The starting design is a 120-residue nanobody that meets its target, a SnoaL-like domain-containing protein from Gammaproteobacteria, mainly through CDR3. All structures and binding effects described here are model predictions, not experimental findings.

Target sequence: MQKDTCVAQVLEAARVLVAAFARTDTEAYFAAFSEDASFIFHTWPQPLLSRAAYREVWEGWLRDDGFEVLECQSSNTFVSLQGEDVAIFTHDVATRLRIQGEESLSHERETIVFRREPQQGRWLAVHEHLSPAPAP

Starting nanobody: QVQLQESGGGLVQAGGSLRLSCAASGSGFRFDIMGWYRQAPGKQRELVAHSTSDGSTKYADSVKGRFTISRDNAKNTVYLQMNSLKPEDTAVYYCNALKWGPPHLALDYWGQGTQVTVSS

A model of the two together, with the target as the first chain:
């Protein structure tokens, strides 16, 4: 019963995060992450070691490259609770986006680690790891 | 739309030279990595050489000292000078270009390939 509630809360946090990304909604998207969040993207040459570091490059893509997420579909979701305050969320993602006037469609696997805040019990993403889907 | 167009392949005798070119068109951006891969019949595609935008280069051991990669950033073009060619260099040579970018971005482009055949 408590585990089912935690899983439901993490799934909702993930849904909100993905929806904000799919809309290219900078404020809502970055509000889903803790300040100390870290990010490993196979599409970027270094880890991004804070929310602010990721937001800086994100705003650069918006400003300079015409970056826009057109669609982001999440599937095959899974949550692994790691004690009471940490959850590992995994899913497959299909993302359509535009950059420099060109559309791109990708299929990837993504891991998002969520941590429950001590006071309000809100789940924030503290780590994101993105990898390519296997070749067909 | 981004296109990579290879040229300069062909038939050459062992010991000869070829210069491959790959021009990228249809992008408003500079690629972070451009390079060459090759695939011989029945073998896996392998890296030949690549050049990063910061000027670093990498070569397969089998071509070091014989092949030289260079870039012309103004033309968005990468070159492969191939000297002292050997029959084992026979393969289809593919141009590859990569741009680092946002999550989920697939900016990894490949040319259609150009045949290099080295006869003895």
């Amino acid at each position: 019963m408590q585990k089912d509630t935690c899983v439901a809360q993490v799934l909702e946090a993930a849904r909100v995060l993905v929806a904000a990304f799919a809309r290219t909604d900078t404020e809502a998207y970055f509000a889903a992450f803790s300040e100390d969040a870290s990010f490993i993207f196979h599409t970027w040459p270094q880890p991004l070691l804070s929310r602010a570091a990721y937001r800086e490059v994100w705003e650069g893509w918006l400003r300079d490259d015409g970056f826009e997420v057109l669609e982001c579909q999440s599937s095959n979701t899974f949550v692994s609770l790691q004690g009471e305050d940490v959850a590992i969320f995994t899913h497959d993602v299909a993302t359509r986006l535009r950059i420099q006037g060109e559309e791109s469609l990708s299929h990837e696997r993504e891991t998002i680690v969520f941590r429950r805040e001590p006071q309000q019990g809100r789940w924030l993403a503290v780590h994101e790891h993105l990898s390519p889907a296997p070749a067909p | 739309q981004v296109q990579l167009q290879e040229s300069g392949g062909g038939l050459v005798q062992a010991g000869g030279s070829l210069r491959l070119s790959c021009a990228a068109s249809g992008s408003g951006f500079r690629f972070d990595i451009m390079g060459w891969y090759r695939q011989a019949p029945g073998k896996q595609r392998e890296l030949v050489a690549h050049s990063t935008s910061d000027g670093s280069t990498k070569y397969a051991d089998s071509v070091k000292g014989r092949f030289t990669i260079s870039r012309d950033n103004a033309k968005n073009t990468v070159y492969l000078q191939m000297n002292s060619l050997k029959p084992e260099d026979t393969a289809v040579y593919y141009c590859n270009a990569l741009k680092w970018g946002p999550p989920h971005l697939a900016l990894d482009y490949w040319g259609q390939g150009t045949q290099v055949t080295v006869s003895s």

Numbering runs sequentially along each chain and follows no antibody scheme. In CDR3, Trp100 rests against target Thr43, Trp44 and Pro45, while the backbones of binder Gly101 and Pro102 hydrogen-bond to target Thr43. The binder stretch from Pro102 to Leu105 lies among largely aromatic and aliphatic target side chains. In CDR1, Phe29 touches target Gln100. Each variant is made from, and compared with, the best design so far, called the reference.

The substitution His104→Gly removes a CDR3 side chain that contacts target Phe21, Val93, Thr95 and Leu130 and hydrogen-bonds to target Glu108. The variant's predicted binding is stronger than that of the starting design, and it becomes the reference. Gly104 keeps a backbone hydrogen bond to target Ser106 and now bonds to target Glu108 through its backbone too. Accommodating the histidine ring may cost more than its contacts repay.

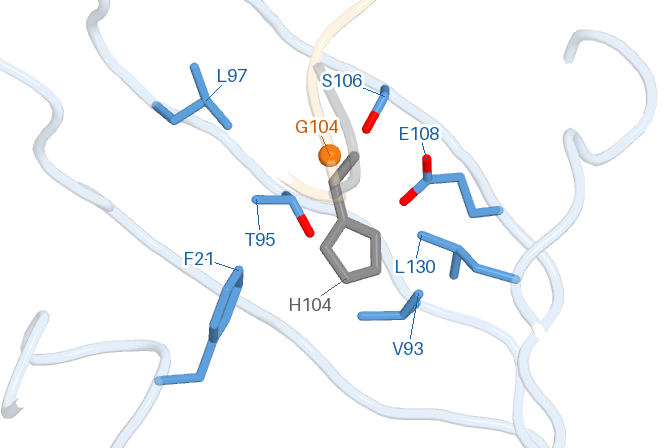
His104→Gly is shown with the old side chain gray, the new residue orange and target residues, including Phe21, Ser106 and Glu108, blue. These views use one predicted model apiece and draw its polar contacts as dashes; a bond that most other predictions lack is treated as absent in the text.

Ser27→Leu/Leu105→Gly/Ala106→Pro alters both loops. Ser27 grazes target Glu102, binder Leu105 lies against target Leu97 and Ile99, and binder Ala106 makes a backbone hydrogen bond to target Ser104. In the model, the combination appears to improve binding, and it is carried forward. Pro106 trades that bond for packing against target Ile99 and Ser104. On the binder, Gly105 makes only light contact, Leu27 has no steady partner, and Arg30 loses its backbone bond to target Gln100. Proline may stiffen the loop while replacing some of the lost leucine's packing, but its contribution is not isolated.

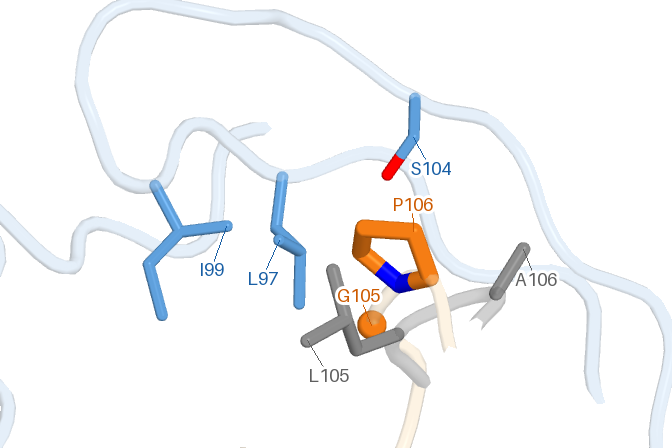
Leu105→Gly and Ala106→Pro are shown beside target Leu97, Ile99 and Ser104.

Gly28→Ile/Lys99→Leu replaces a CDR1 and a CDR3 residue, neither in steady contact with the target. From what the model says, the pair likely enhances binding, and this variant becomes the reference. Both new side chains reach target Ile99, and Ile28 also meets target Gln100 and Glu102. Binder Leu27 now lies against target Gly101 and Glu102, with a backbone hydrogen bond to the latter. The gain plausibly comes from a hydrophobic cluster forming around target Ile99.

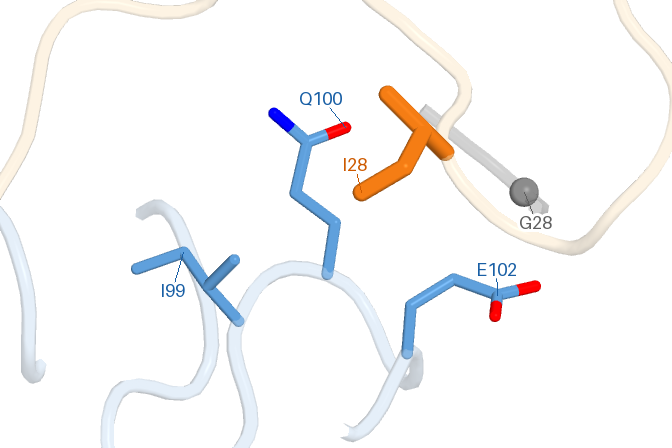
Gly28→Ile is shown with target Ile99, Gln100 and Glu102, the old binder laid onto the new pose.

In Arg30→Lys/Gly104→Arg, the outgoing arginine forms a salt bridge with target Asp65 and, in this reference, again a backbone bond to target Gln100. The glycine bonds to target Ser106 and Glu108. Judged against the reference, the variant's predicted hold is far looser. Lys30 has no lasting contact, whereas Arg104 fills the former histidine site and forms salt bridges with target Glu110 and Glu128. Either the lost CDR1 contacts or the cost of burying a large charged group could be responsible.

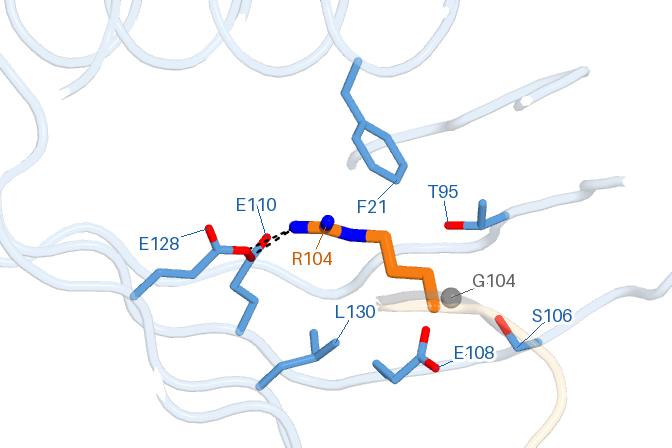
Gly104→Arg is shown among target Phe21, Glu108, Glu110 and Glu128.

Pro102→Gly removes a ring that nestles against target Trp61, Phe67 and Ile99. The computed binding of this variant is far weaker than that of the reference. The model cannot place it reliably, so no new contacts can be described. Glycine probably sacrifices both nonpolar packing and the backbone restraint that proline supplies.

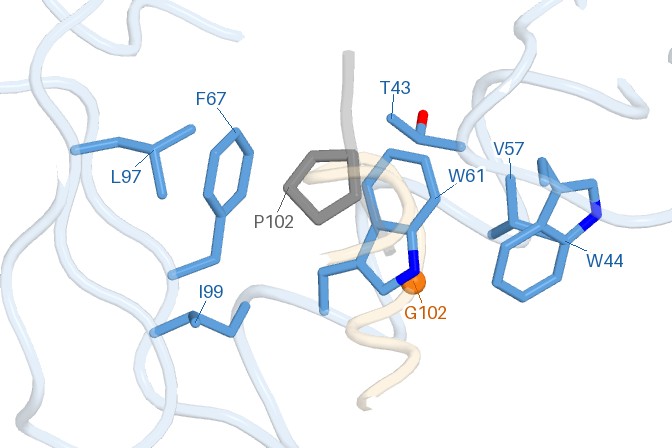
Pro102→Gly is laid onto the reference pose near target Trp61, Phe67 and Ile99.

Arg30→Thr/Leu99→Trp/Gly104→Arg changes, respectively, the partner of target Asp65, a contact with target Ile99, and the glycine bonded to target Ser106 and Glu108. Together these appear to impair predicted binding severely. No dependable binding geometry emerges. Arginine at binder position 104 again accompanies a loss, though either of the other substitutions could contribute.

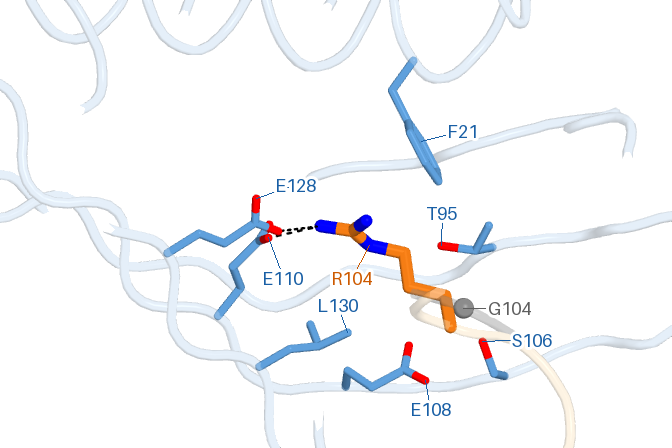
Gly104→Arg is drawn with target Phe21, Ser106, Glu108 and Glu128.

Pro102→Val puts a branched side chain in place of the ring beside target Trp61 and Phe67. According to the model, it likely diminishes binding greatly, and the nanobody's placement becomes uncertain. Since valine is nonpolar and close to proline in size, the loss suggests that ring shape or backbone geometry matters beyond hydrophobicity.

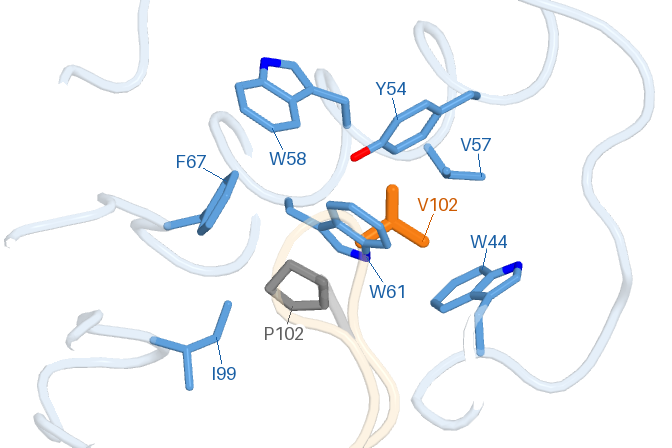
Pro102→Val is overlaid on the reference pose with target Trp44, Trp61 and Phe67.

Ile28→Thr changes the CDR1 residue lying against target Ile99, Gln100 and Glu102. Compared with the reference, this variant has a much looser modelled hold. Thr28 only brushes target Gln100, and binder Leu27 loses its contacts with target Gly101 and Glu102. Threonine is branched like isoleucine but smaller and polar, so the larger nonpolar surface seems to anchor this part of CDR1.

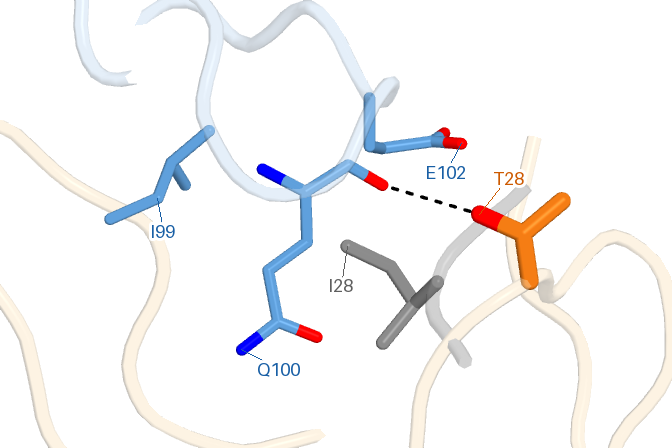
Ile28→Thr is shown beside target Ile99, Gln100 and Glu102.

Gly101→Ala/Leu107→Phe enlarges two CDR3 residues that meet target Thr43, the first through backbone hydrogen bonds and the second through packing. The variant's predicted binding is weaker than that of the reference. Both positions keep these interactions, and binder Val2 gains a backbone bond to target Glu102, so the contacts do not explain the loss.

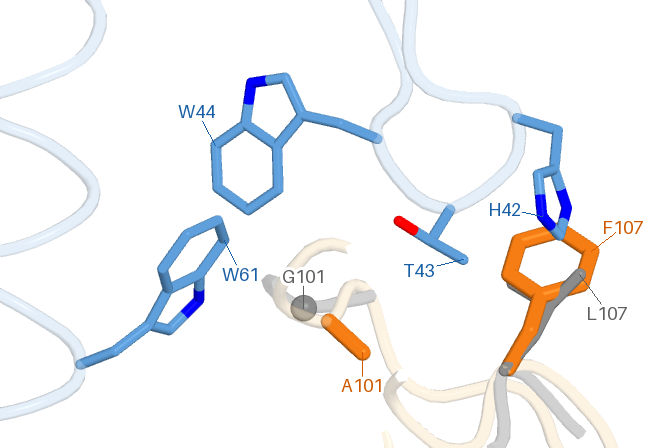
Gly101→Ala and Leu107→Phe are shown with target His42, Thr43, Trp44 and Trp61.

Leu27→Phe/Pro103→Leu/Gly105→Leu adds bulk at three sites. Leu27 contacts target Gly101 and Glu102, the proline sits against target Phe21, Phe41 and Trp61, and the glycine skims target Thr43, Leu97 and Ser106. In the prediction, the combination appears to impair binding greatly, and it yields no trustworthy complex. A crowded or reshaped CDR3 is a plausible cause, but the three effects cannot be separated.

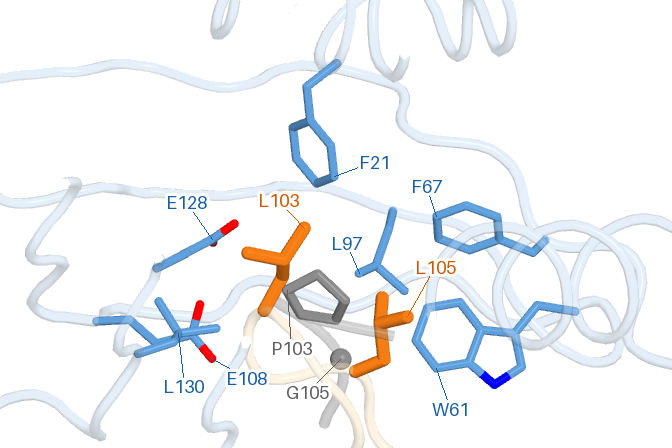
Pro103→Leu and Gly105→Leu are shown near target Phe21, Trp61 and Leu97.

Pro102→Met exchanges the ring touching target Trp61, Phe67 and Ile99 for a long, flexible side chain. The model indicates that this likely diminishes binding sharply, and it finds no convincing placement. As with valine, nonpolar character seems insufficient to replace the compact, constrained proline.

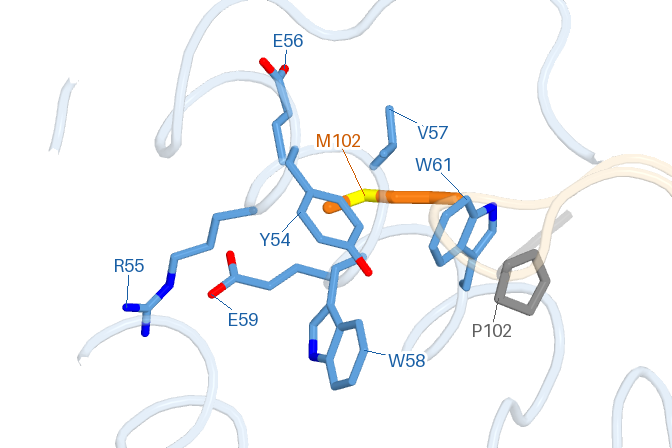
Pro102→Met is laid onto the reference pose beside target Tyr54, Val57, Trp58 and Trp61.

Gly26→Ala/Pro106→Arg replaces a glycine in glancing contact with target Glu102 and the proline resting on target Ile99 and Ser104. Against the reference, the variant's computed hold is far looser. Neither new residue keeps a steady contact. Binder Leu107 reaches target Ile99, but binder Val2 and Leu27 lose contacts with target Gly101 or Glu102. Lost proline packing, a disturbed CDR1, or both may account for the decline.

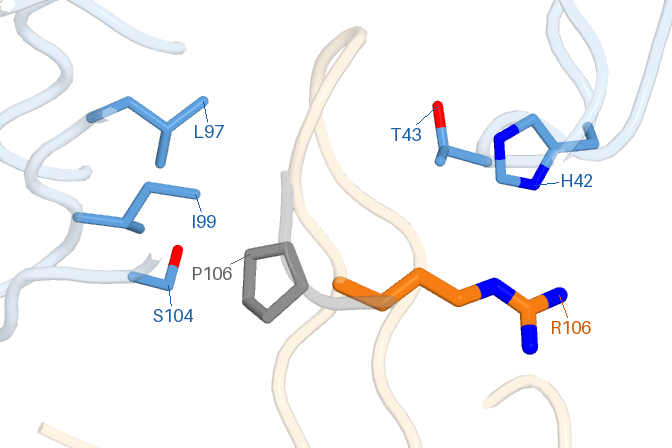
Pro106→Arg is shown with target Thr43, Leu97, Ile99 and Ser104.

Arg30→Ser/Pro102→Val removes the charge paired with target Asp65 and the ring beside target Trp61. Binding is predicted to be far weaker than that of the reference, and the arrangement of the complex is unresolved. Valine alone already produces a large loss, so little can be inferred about serine.

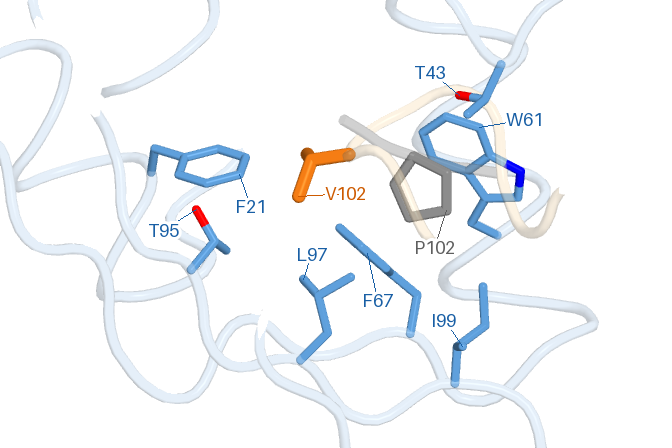
Pro102→Val is drawn with target Thr43, Trp61, Phe67 and Ile99.

Pro102→Gly/Gly104→Glu/Leu107→Val changes three CDR3 residues, whose target partners include Trp61, Glu108 and Thr43, respectively. The set appears to impair modelled binding severely, leaving no reliable structure to inspect. Loss of the proline may suffice, although the new glutamate could also be repelled by target Glu108, Glu110 and Glu128.

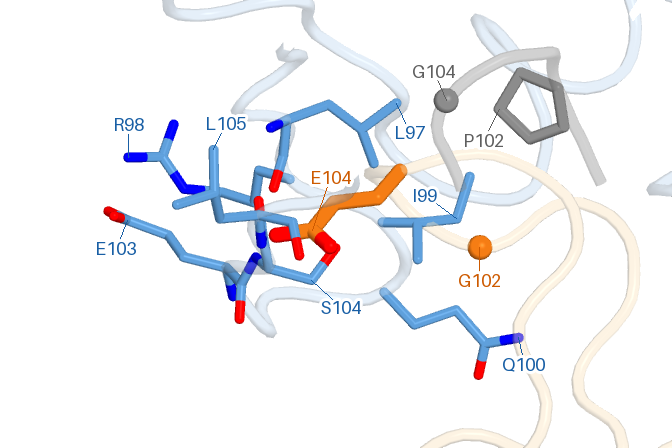
Pro102→Gly and Gly104→Glu are overlaid on the reference pose with target Leu97, Ile99 and Ser104.

Gly104→Lys alters only the residue whose backbone bonds to target Ser106 and Glu108. By the model's account, it likely diminishes binding greatly. Lys104 occupies the former histidine site and forms salt bridges with target Glu110 and Glu128. Meanwhile, binder Phe29 and Arg30 lose contacts with target Gln100, and the salt bridge to target Asp65 disappears. Together with the histidine and arginine results, this suggests that burying a large polar side chain here is costly even when charges match.

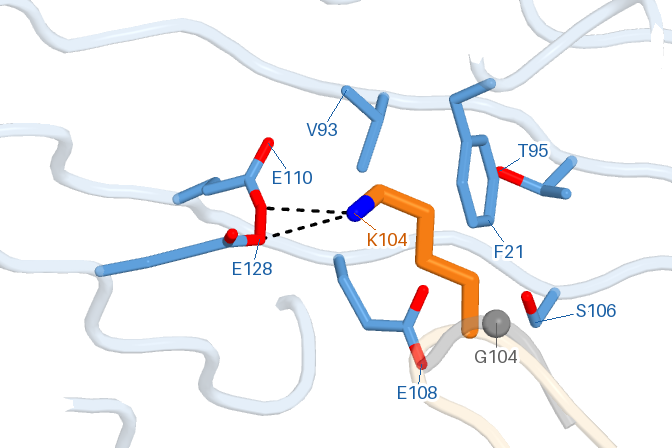
Gly104→Lys is shown among target Phe21, Glu108, Glu110 and Glu128.

The best design overall is therefore the reference established by the third variant. It carries Ser27→Leu/Gly28→Ile/Lys99→Leu/His104→Gly/Leu105→Gly/Ala106→Pro, has a confidently modelled interface, and is predicted to bind far better than the starting nanobody.

Final sequence: QVQLQESGGGLVQAGGSLRLSCAASGLIFRFDIMGWYRQAPGKQRELVAHSTSDGSTKYADSVKGRFTISRDNAKNTVYLQMNSLKPEDTAVYYCNALLWGPPGGPLDYWGQGTQVTVSS

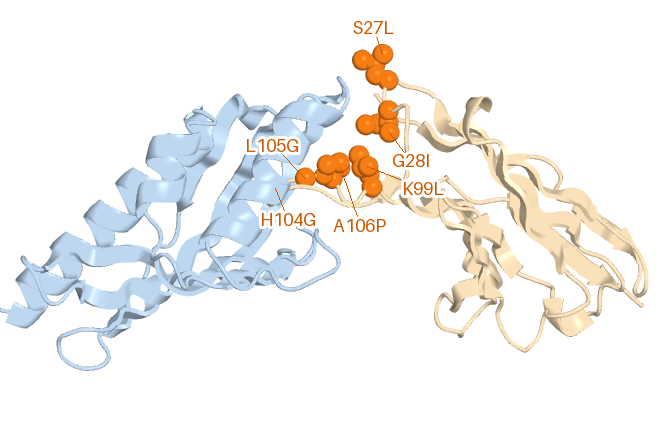
The final complex is shown with the target pale blue, the binder pale orange and the side chains that differ from the start as orange spheres.

Against this target, the predictions favor a compact CDR3 supported by CDR1. Binder Trp100, the Gly101 backbone and Leu107 engage the target loop around Thr43, while binder Pro102 and Pro103 present rigid rings to the target's aromatic residues. Glycine is preferred at binder position 104, where the backbone supplies the hydrogen bonds. Nonpolar binder residues Ile28, Leu99 and Pro106 surround target Ile99, and binder Arg30 offers a positive charge to target Asp65.

The clearest things to avoid in the binder are replacing Pro102, putting a smaller polar residue at position 28, and adding a long charged side chain at 104. Extra bulk at positions 101, 103 and 105 to 107 is also disfavored, though only on the evidence of combined substitutions.